Student: What are the two sequences?

Tutor: The target is a Roadblock/LAMTOR2 domain-containing protein from a Candidatus Helarchaeota archaeon: MSYDDLVNNIMTQNPSITAIAIESNGSIIYQTSNWDLSGDLSSVIGIWSSSQGGGSLNIQGIKYICLEVIPERLIATNVKGQGHIVAFKGNSGNRIITYVSPDGDTRGALAVLTELAAYF

The starting binder is a nanobody, numbered sequentially rather than by an antibody scheme: QVQLVESGGGLVQAGGSLRLSCGASGTNIAAYSMGWYRQASGKQRELVASISRLGSTEYADSVKGRFTISRDNAKNTVYLQMNSLKPEDTAVYYCKASQYIGPRTIEYWGQGTQVTVSS

Modelled complex:
Amino acid sequence: MSYDDLVNNIMTQNPSITAIAIESNGSIIYQTSNWDLSGDLSSVIGIWSSSQGGGSLNIQGIKYICLEVIPERLIATNVKGQGHIVAFKGNSGNRIITYVSPDGDTRGALAVLTELAAYF
Amino acid sequence: QVQLVESGGGLVQAGGSLRLSCGASGTNIAAYSMGWYRQASGKQRELVASISRLGSTEYADSVKGRFTISRDNAKNTVYLQMNSLKPEDTAVYYCKASQYIGPRTIEYWGQGTQVTVSS
């Protein structure tokens, strides 16, 4: 499954996921045209790699409070209703990082990424 | 790049019906709120109908009960069924795709299709 097909599948299953980036070994290997994560990636990976959990992310000027940070996934939300970040580590070790619309369900987003973990 | 292309416009007598289509390319519309807007000569563009990513719809008061917006994400297409058309519905109809990626709202517009309702 190509990354184009994977991303199309994710967004079709959960329309509240509106932007996606895929990371491998510290570099963006795929991103949707509406979202350039390259300037924020190192801070996201840094927070995710911390086994202490917690903290906050800043992505494109929006602050997200981390709700869950474990090696397998990261979930963060903006407390002013500006959206969510849901990210998951796939079976090959690549990490998919998604923006979830404010009206979206972060548990639903996580479920889609978990289901497709064999493909990234 | 994202493109929206409207079709289905034309000349119709009052009381008639038309179905507008908006075909999208370069993106998956499942991740977008979609809408139909219209602009009559000399007037500002106005919302006619919108449909959210999850299927929730809104309509202008002037078209409620006569127009129906729908989406077919598998065909990457949005429709506007227009029934009981009136001369006041004469306008160029535009398809819009919008998406919130905090802090930005991203909008794309089609080129428009003319609808003319003769009395």
């Amino acid at each position: 499954m190509s990354y184009d097909d994977l991303v199309n599948n994710i967004m079709t299953q959960n329309p509240s996921i509106t932007a996606i980036a895929i990371e491998s070994n510290g570099s963006i290997i795929y991103q949707t045209s509406n979202w350039d994560l390259s300037g924020d990636l190192s801070s996201v990976i840094g927070i995710w790699s911390s086994s202490q959990g917690g903290g906050s992310l800043n992505i494109q000027g929006i602050k997200y409070i981390c709700l869950e940070v474990i090696p397998e996934r990261l979930i963060a939300t903006n407390v002013k209703g500006q959206g969510h970040i849901v990210a998951f580590k796939g079976n090959s070790g690549n990490r998919i990082i998604t923006y979830v619309s404010p009206d979206g369900d972060t548990r639903g987003a996580l479920a889609v990424l978990t289901e497709l973990a064999a493909y990234f | 790049q994202v493109q929206l292309v409207e079709s289905g416009g034309g000349l119709v007598q009052a009381g008639g019906s038309l179905r507008l289509s908006c075909g999208a390319s370069g993106t998956n519309i499942a991740a977008y709120s979609m809408g139909w807007y219209r602009q009559a000569s000399g007037k500002q563009r106005e919302l006619v109908a919108s449909i959210s990513r999850l299927g929730s719809t809104e309509y202008a008061d002037s078209v409620k009960g006569r127009f129906t917006i729908s989406r077919d994400n598998a065909k990457n297409t949005v429709y506007l069924q227009m029934n009981s058309l009136k001369p006041e519905d004469t306008a160029v109809y535009y398809c819009k795709a919008s998406q919130y990626i905090g802090p930005r709202t991203i909008e794309y517009w089609g080129q428009g299709t003319q609808v003319t309702v003769s009395s």

Student: Where is the site?

Tutor: It spans the target's helix from Asp4 to Thr12, strand residues including Thr18, Ile62 and Tyr99, and loop residues including Pro15, Asn34, Trp35 and Gln82. The nanobody's CDR1 lies by the helix, CDR2 meets Pro15, and CDR3 crosses the strands. All structures and binding changes here are computed, not measured in a lab. Each variant is compared with the template, the best design so far.

Student: What happens with Asn28 to Ser, in CDR1?

Tutor: It is a poorer predicted binder, so the template stays. Asn28 hydrogen bonds to Asn8 and Thr12 on the target's helix. Serine may be too short to do likewise, but the variant cannot be placed reliably.

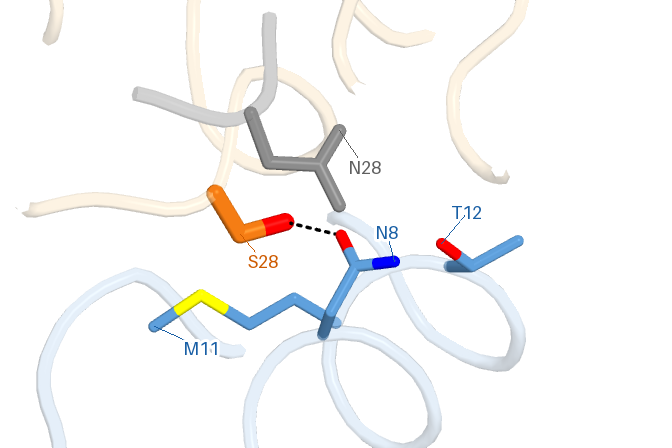
Asn28 to Ser by target Asn8, Met11 and Thr12, with the old side chain gray, the new one orange and target residues blue. Each close-up shows one of several predicted models, with close polar atoms joined by dashes; some don't hold up in repeat predictions, and the text doesn't count them.

Student: And Ile101 to Val, in CDR3?

Tutor: This is a better predicted binder and becomes the template. Valine keeps isoleucine's contacts with target Thr18, Trp35 and Tyr99 and adds Ala19. The backbone of binder Tyr100 gains a hydrogen bond to Thr18, though that residue leaves target Gln82. The smaller hydrophobic side chain may let the loop settle closer.

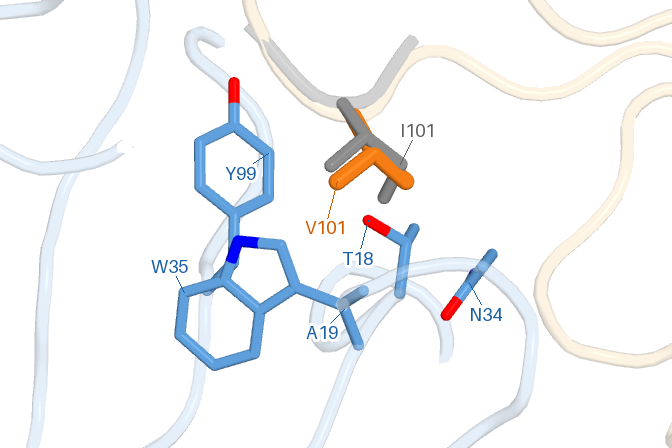
Ile101 to Val among target Thr18, Ala19, Trp35 and Tyr99.

Student: What about Asn28 to Leu with Ala30 to Val?

Tutor: The pair makes a poorer predicted binder and is dropped. Leu28 rests against target Asn8 but cannot make asparagine's hydrogen bonds, while Val30 presses on target Met11 and Thr12, which alanine only grazes. Either replacement could be responsible.

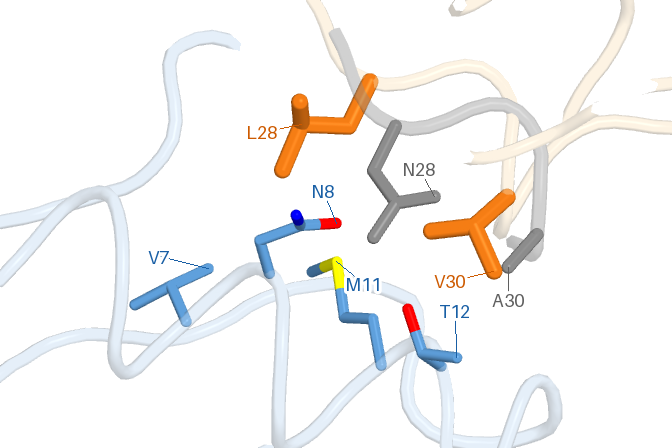
Asn28 to Leu and Ala30 to Val beside target Asn8, Met11 and Thr12.

Student: How does Gly102 to Gln fare, in CDR3?

Tutor: It is a far poorer predicted binder, so glycine stays. The Gly102 backbone hydrogen bonds to target Tyr99. A side chain might crowd this spot, but there is no dependable model of the variant complex to check.

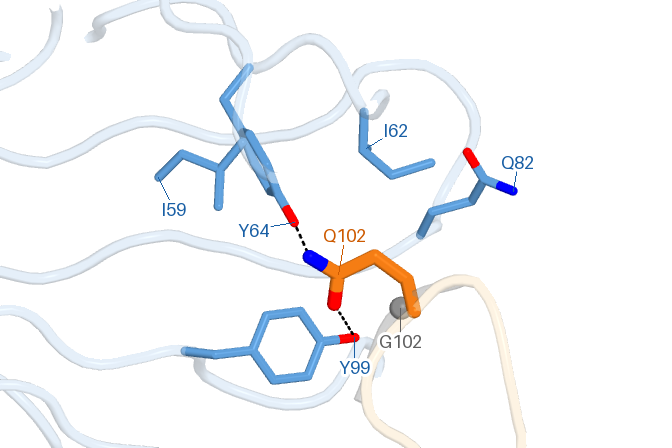
Gly102 to Gln near target Ile62, Tyr64 and Tyr99.

Student: Ile106 to Phe, further along that loop?

Tutor: That gives a better predicted binder, and Phe106 joins the template. Both side chains lie against target Asn34, and the flat ring may cover it more fully. Binder Pro103 also picks up contact with target Gln60.

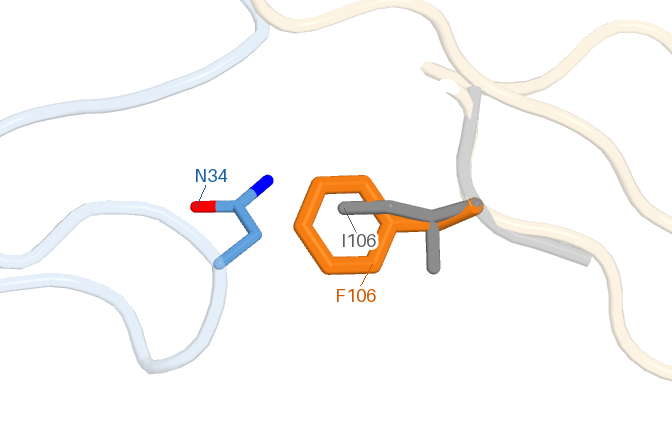
Ile106 to Phe beside target Asn34.

Student: With Phe106 present, what does Gly102 to Gln do?

Tutor: Again it is a much poorer predicted binder and is set aside. Glycine's backbone bonds to target Tyr99, whereas the glutamine variant has no trustworthy placement.

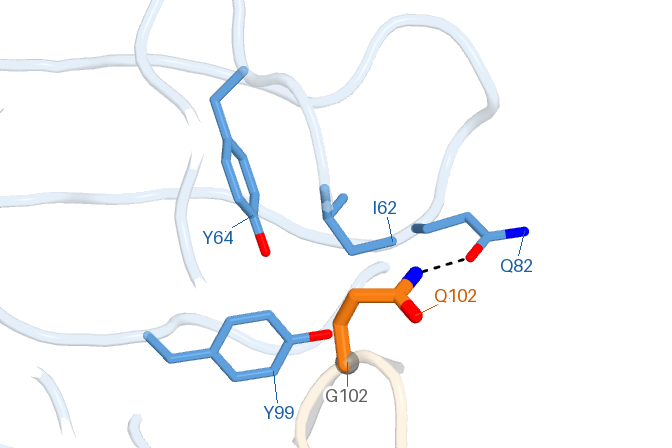
Gly102 to Gln near target Ile62, Gln82 and Tyr99.

Student: And Asn28 to Leu together with Gln99 to Thr?

Tutor: The result is a better predicted binder, and both are kept. Leu28 trades hydrogen bonds to target Asn8 and Thr12 for packing against Val7 and Asn8. In CDR3, Thr99 only skims target Thr18 and Asn34, losing glutamine's hydrogen bond to Asn34. Binder Ala30 and Ala31 now meet target Met11, while binder Arg53 gains target Thr18 and loses its salt bridge to target Asp103. Closer nonpolar packing along the helix may help, but neither replacement can be credited alone.

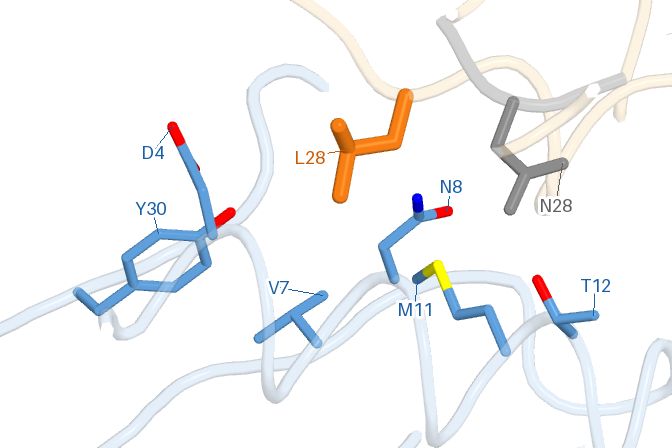
Asn28 to Leu by target Val7, Asn8, Met11 and Thr12.

Student: What if Thr99 goes back to Gln, along with Pro103 to Ser?

Tutor: That variant is a far poorer predicted binder, and neither replacement stays. In the template, Thr99 makes little contact and Pro103 leans on target Ile62. The variant's position is too uncertain to show what changes.

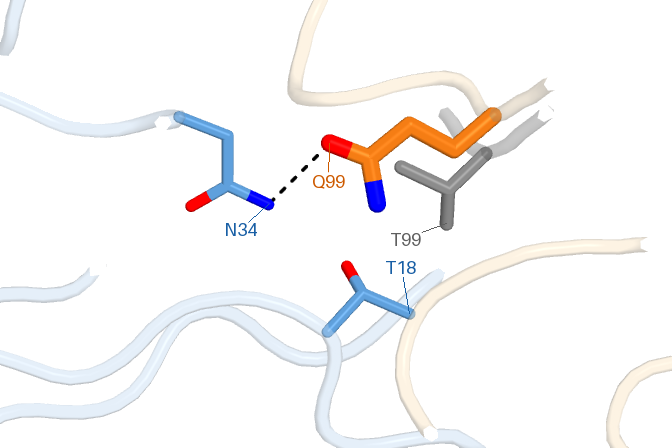
Thr99 to Gln near target Thr18 and Asn34.

Student: How about Gly102 to Gln on the Leu28 and Thr99 template?

Tutor: It is a poorer predicted binder, so Gly102 remains. Glutamine keeps the backbone bond to target Tyr99 and adds packing against Ile62, Gln82 and Tyr99. Its amide finds no hydrogen-bond partner on the target, which may make it costly to bury.

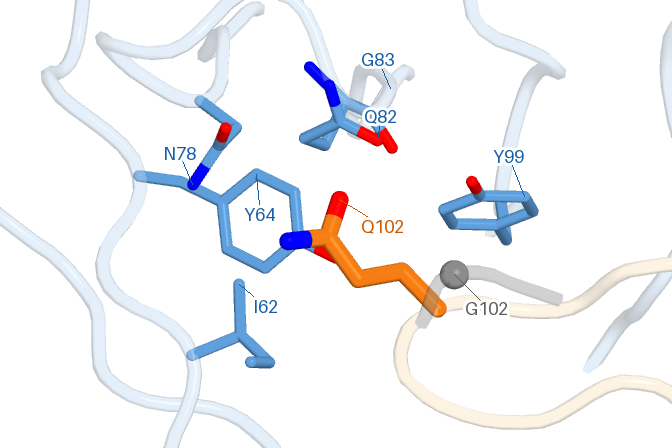
Gly102 to Gln among target Ile62, Gln82 and Tyr99.

Student: Thr105 to Ser, also in CDR3?

Tutor: Predicted binding is essentially unchanged, and the template keeps threonine. Neither side chain touches the target consistently. Elsewhere, binder Arg104 gains a hydrogen bond to target Gln60, while binder Tyr100 and Val101 lose some packing.

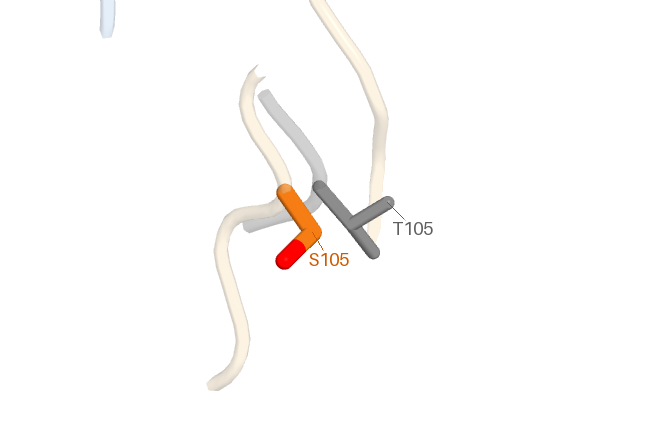
Thr105 to Ser, with no target residue close enough to draw.

Student: What comes of Tyr32 to Phe, in CDR1, with Tyr100 to Thr?

Tutor: A poorer predicted binder, which is not carried forward. Tyr32 brushes target Ser33 and Asn34, while phenylalanine has no lasting contact. Thr100 keeps the backbone bond to target Thr18 but loses the ring's contact with target Pro102. The two effects cannot be separated.

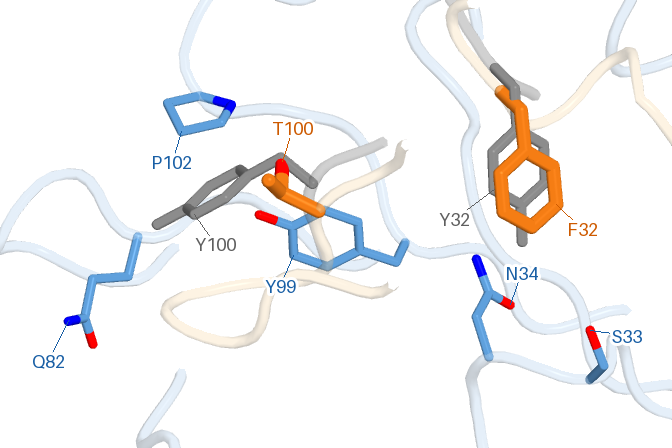
Tyr32 to Phe and Tyr100 to Thr, with target Ser33, Asn34 and Pro102.

Student: And Ser33 to Asp, Tyr100 to Lys and Pro103 to Ser together?

Tutor: They make a far poorer predicted binder, leaving the template as it is. Binder Ser33, in CDR1, has no regular partner, whereas Tyr100 meets target Thr18 and Pro102, and Pro103 meets target Ile62. With new charges, a lost proline and no credible arrangement of the complex, the cause stays open.

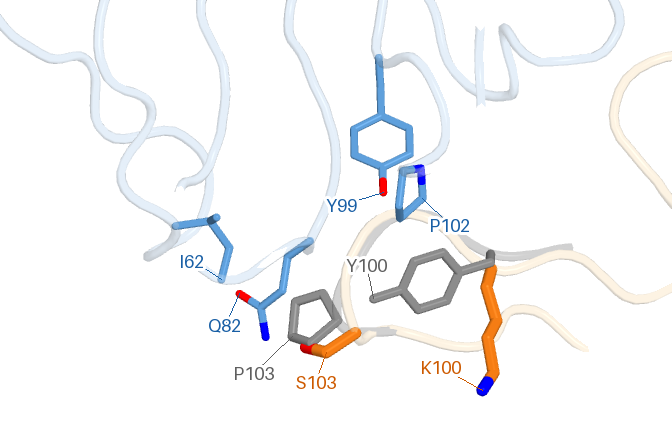
Tyr100 to Lys and Pro103 to Ser, laid onto the template's pose, near target Ile62, Tyr99 and Pro102.

Student: What does Leu28 to Tyr do?

Tutor: It gives a poorer predicted binder, so leucine stays. Tyrosine retains contact with target Val7 and Asn8, packs against Asp4, and hydrogen bonds to target Asp4 and Tyr30. These added contacts do not explain the decline, though the ring may be too bulky here.

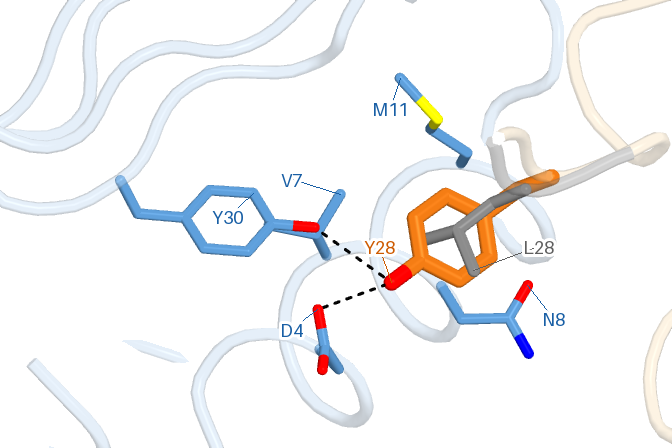
Leu28 to Tyr by target Asp4, Val7, Asn8 and Tyr30.

Student: And Tyr100 to Glu?

Tutor: This variant is a better predicted binder and takes over as template. Glu100 keeps the backbone bond to target Thr18 and gives up target Pro102. Binder Val101 loses Thr18, but binder Arg104 now packs against target Gln60 and hydrogen bonds to it. Similar shifts accompany Thr100 in a poorer variant, so they may not explain the gain.

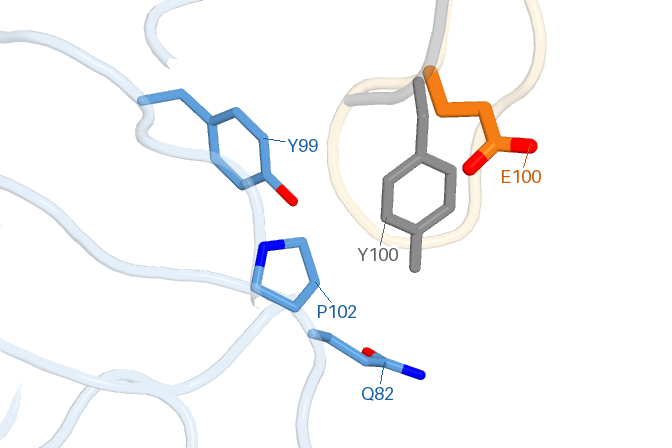
Tyr100 to Glu near target Gln82, Tyr99 and Pro102.

Student: Then Glu100 to Val?

Tutor: Valine makes a poorer predicted binder, and Glu100 is retained. Both bond to target Thr18 through the backbone alone, so the contacts offer no reason. Glutamate's charge or its effect on loop shape might matter.

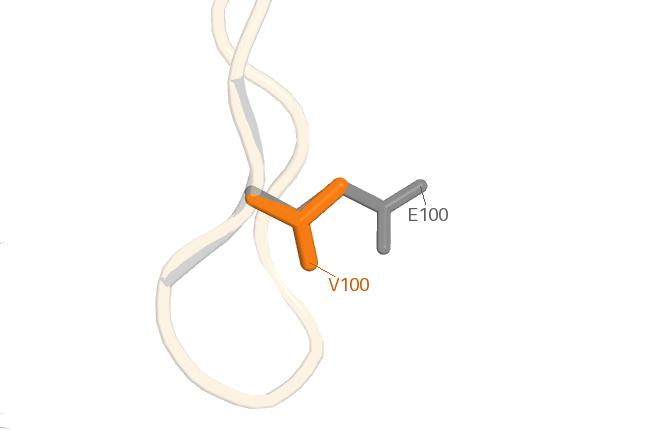
Glu100 to Val, with no target residue near enough to show.

Student: What about Pro103 to Ser by itself?

Tutor: It is neither a better nor a poorer predicted binder, so proline stays. Proline packs against target Ile62 and Gln82, which serine scarcely reaches, while binder Val101 regains target Thr18. The ring seems dispensable in this template.

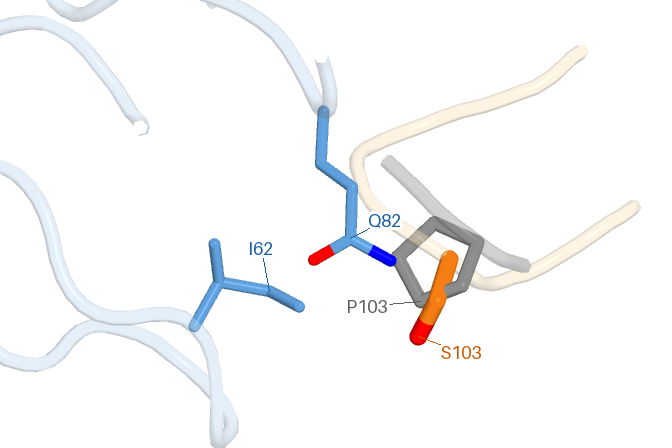
Pro103 to Ser beside target Ile62 and Gln82.

Student: And Leu28 to Tyr now that Glu100 is in place?

Tutor: It is a much poorer predicted binder and is discarded. Tyrosine adds target Asp4 to leucine's contacts, but binder Thr27 loses its hydrogen bond to target Ser33, and framework Asn73 loses its bonds to target Asn8 and Thr12. The larger ring may push its surroundings off the target.

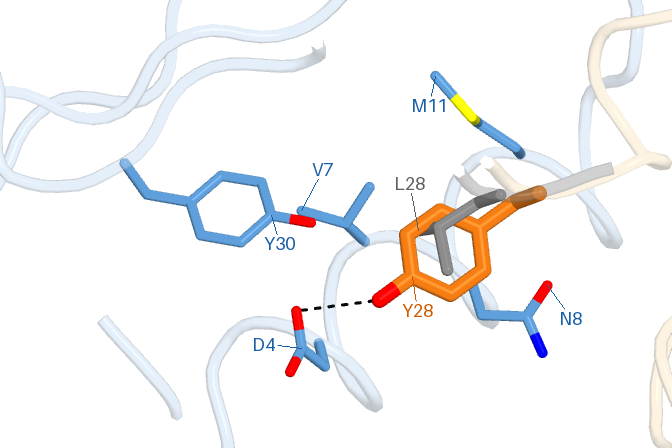
Leu28 to Tyr against target Asp4, Val7 and Asn8.

Student: How do Leu54 to Gly, Gly102 to Gln and Pro103 to Ser do together?

Tutor: They yield a better predicted binder, and all enter the template. In CDR2, Gly54 gives up most of leucine's contact with target Pro15. Gln102 keeps its backbone bond to target Tyr99 and now hydrogen bonds to Trp35, Tyr64 and the Ile59 backbone. Ser103 leaves target Ile62 and hydrogen bonds to Gln82, while binder Glu100 bonds to target Tyr99. Removing proline may free the loop to fit glutamine, but the credit cannot be divided from this variant.

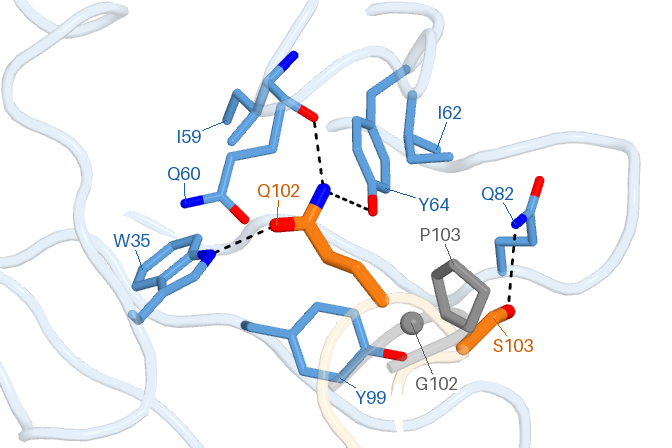
Gly102 to Gln and Pro103 to Ser among target Trp35, Ile59, Tyr64, Gln82 and Tyr99.

Student: What happens if Gln102 goes back to Gly?

Tutor: It is about as good a predicted binder, and the template keeps glutamine. The backbone bond to target Tyr99 survives, while glutamine's side-chain bonds disappear, along with those of binder Glu100 and Ser103. That network therefore seems unnecessary for the gain, which points toward Gly54, alone or with Ser103.

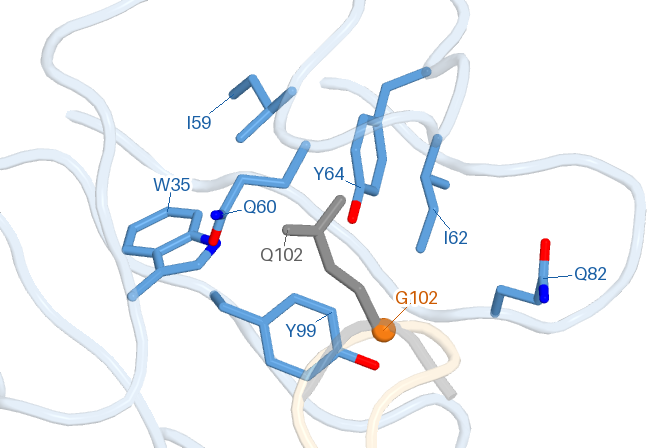
Gln102 to Gly among target Trp35, Ile59, Tyr64 and Tyr99.

Student: Which design is best overall?

Tutor: The one with Leu28, Gly54, Thr99, Glu100, Val101, Gln102, Ser103 and Phe106. It has a confidently modelled interface and is a far better predicted binder than the start: QVQLVESGGGLVQAGGSLRLSCGASGTLIAAYSMGWYRQASGKQRELVASISRGGSTEYADSVKGRFTISRDNAKNTVYLQMNSLKPEDTAVYYCKASTEVQSRTFEYWGQGTQVTVSS

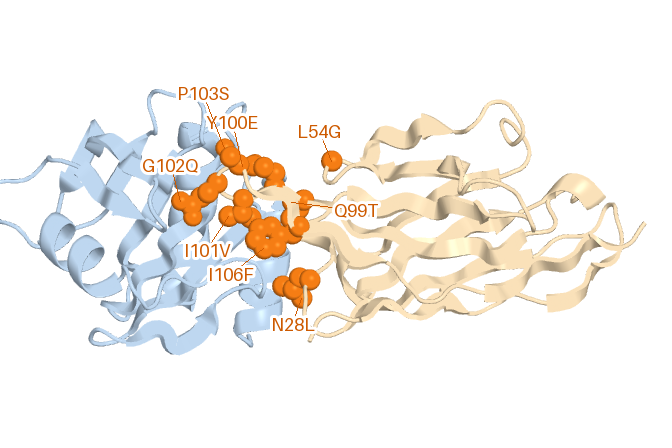
The whole final complex, target pale blue and binder pale orange, with side chains that differ from the start as orange spheres.

Student: So what does this target want from a binder?

Tutor: The predictions favor a CDR3 whose backbone at 100 and 102 bonds to target Thr18 and Tyr99, with a compact hydrophobic valine at 101 against Ala19, Trp35 and Tyr99. They prefer glutamate at 100 to tyrosine or valine, and phenylalanine at 106 over target Asn34. Along the target's helix, they favor leucine at 28, in a design with Thr99, supported by binder Ala30, Ala31 and Asn73. In CDR2, Arg53 holds target Pro15, and position 54 can do without a side chain.

They disfavor tyrosine at 28, and serine there in the starting design. Glycine suits 102 throughout, while glutamine is tolerated only alongside Gly54 and Ser103, and is best avoided with Pro103. Extra hydrogen bonds alone do not ensure a better predicted binder.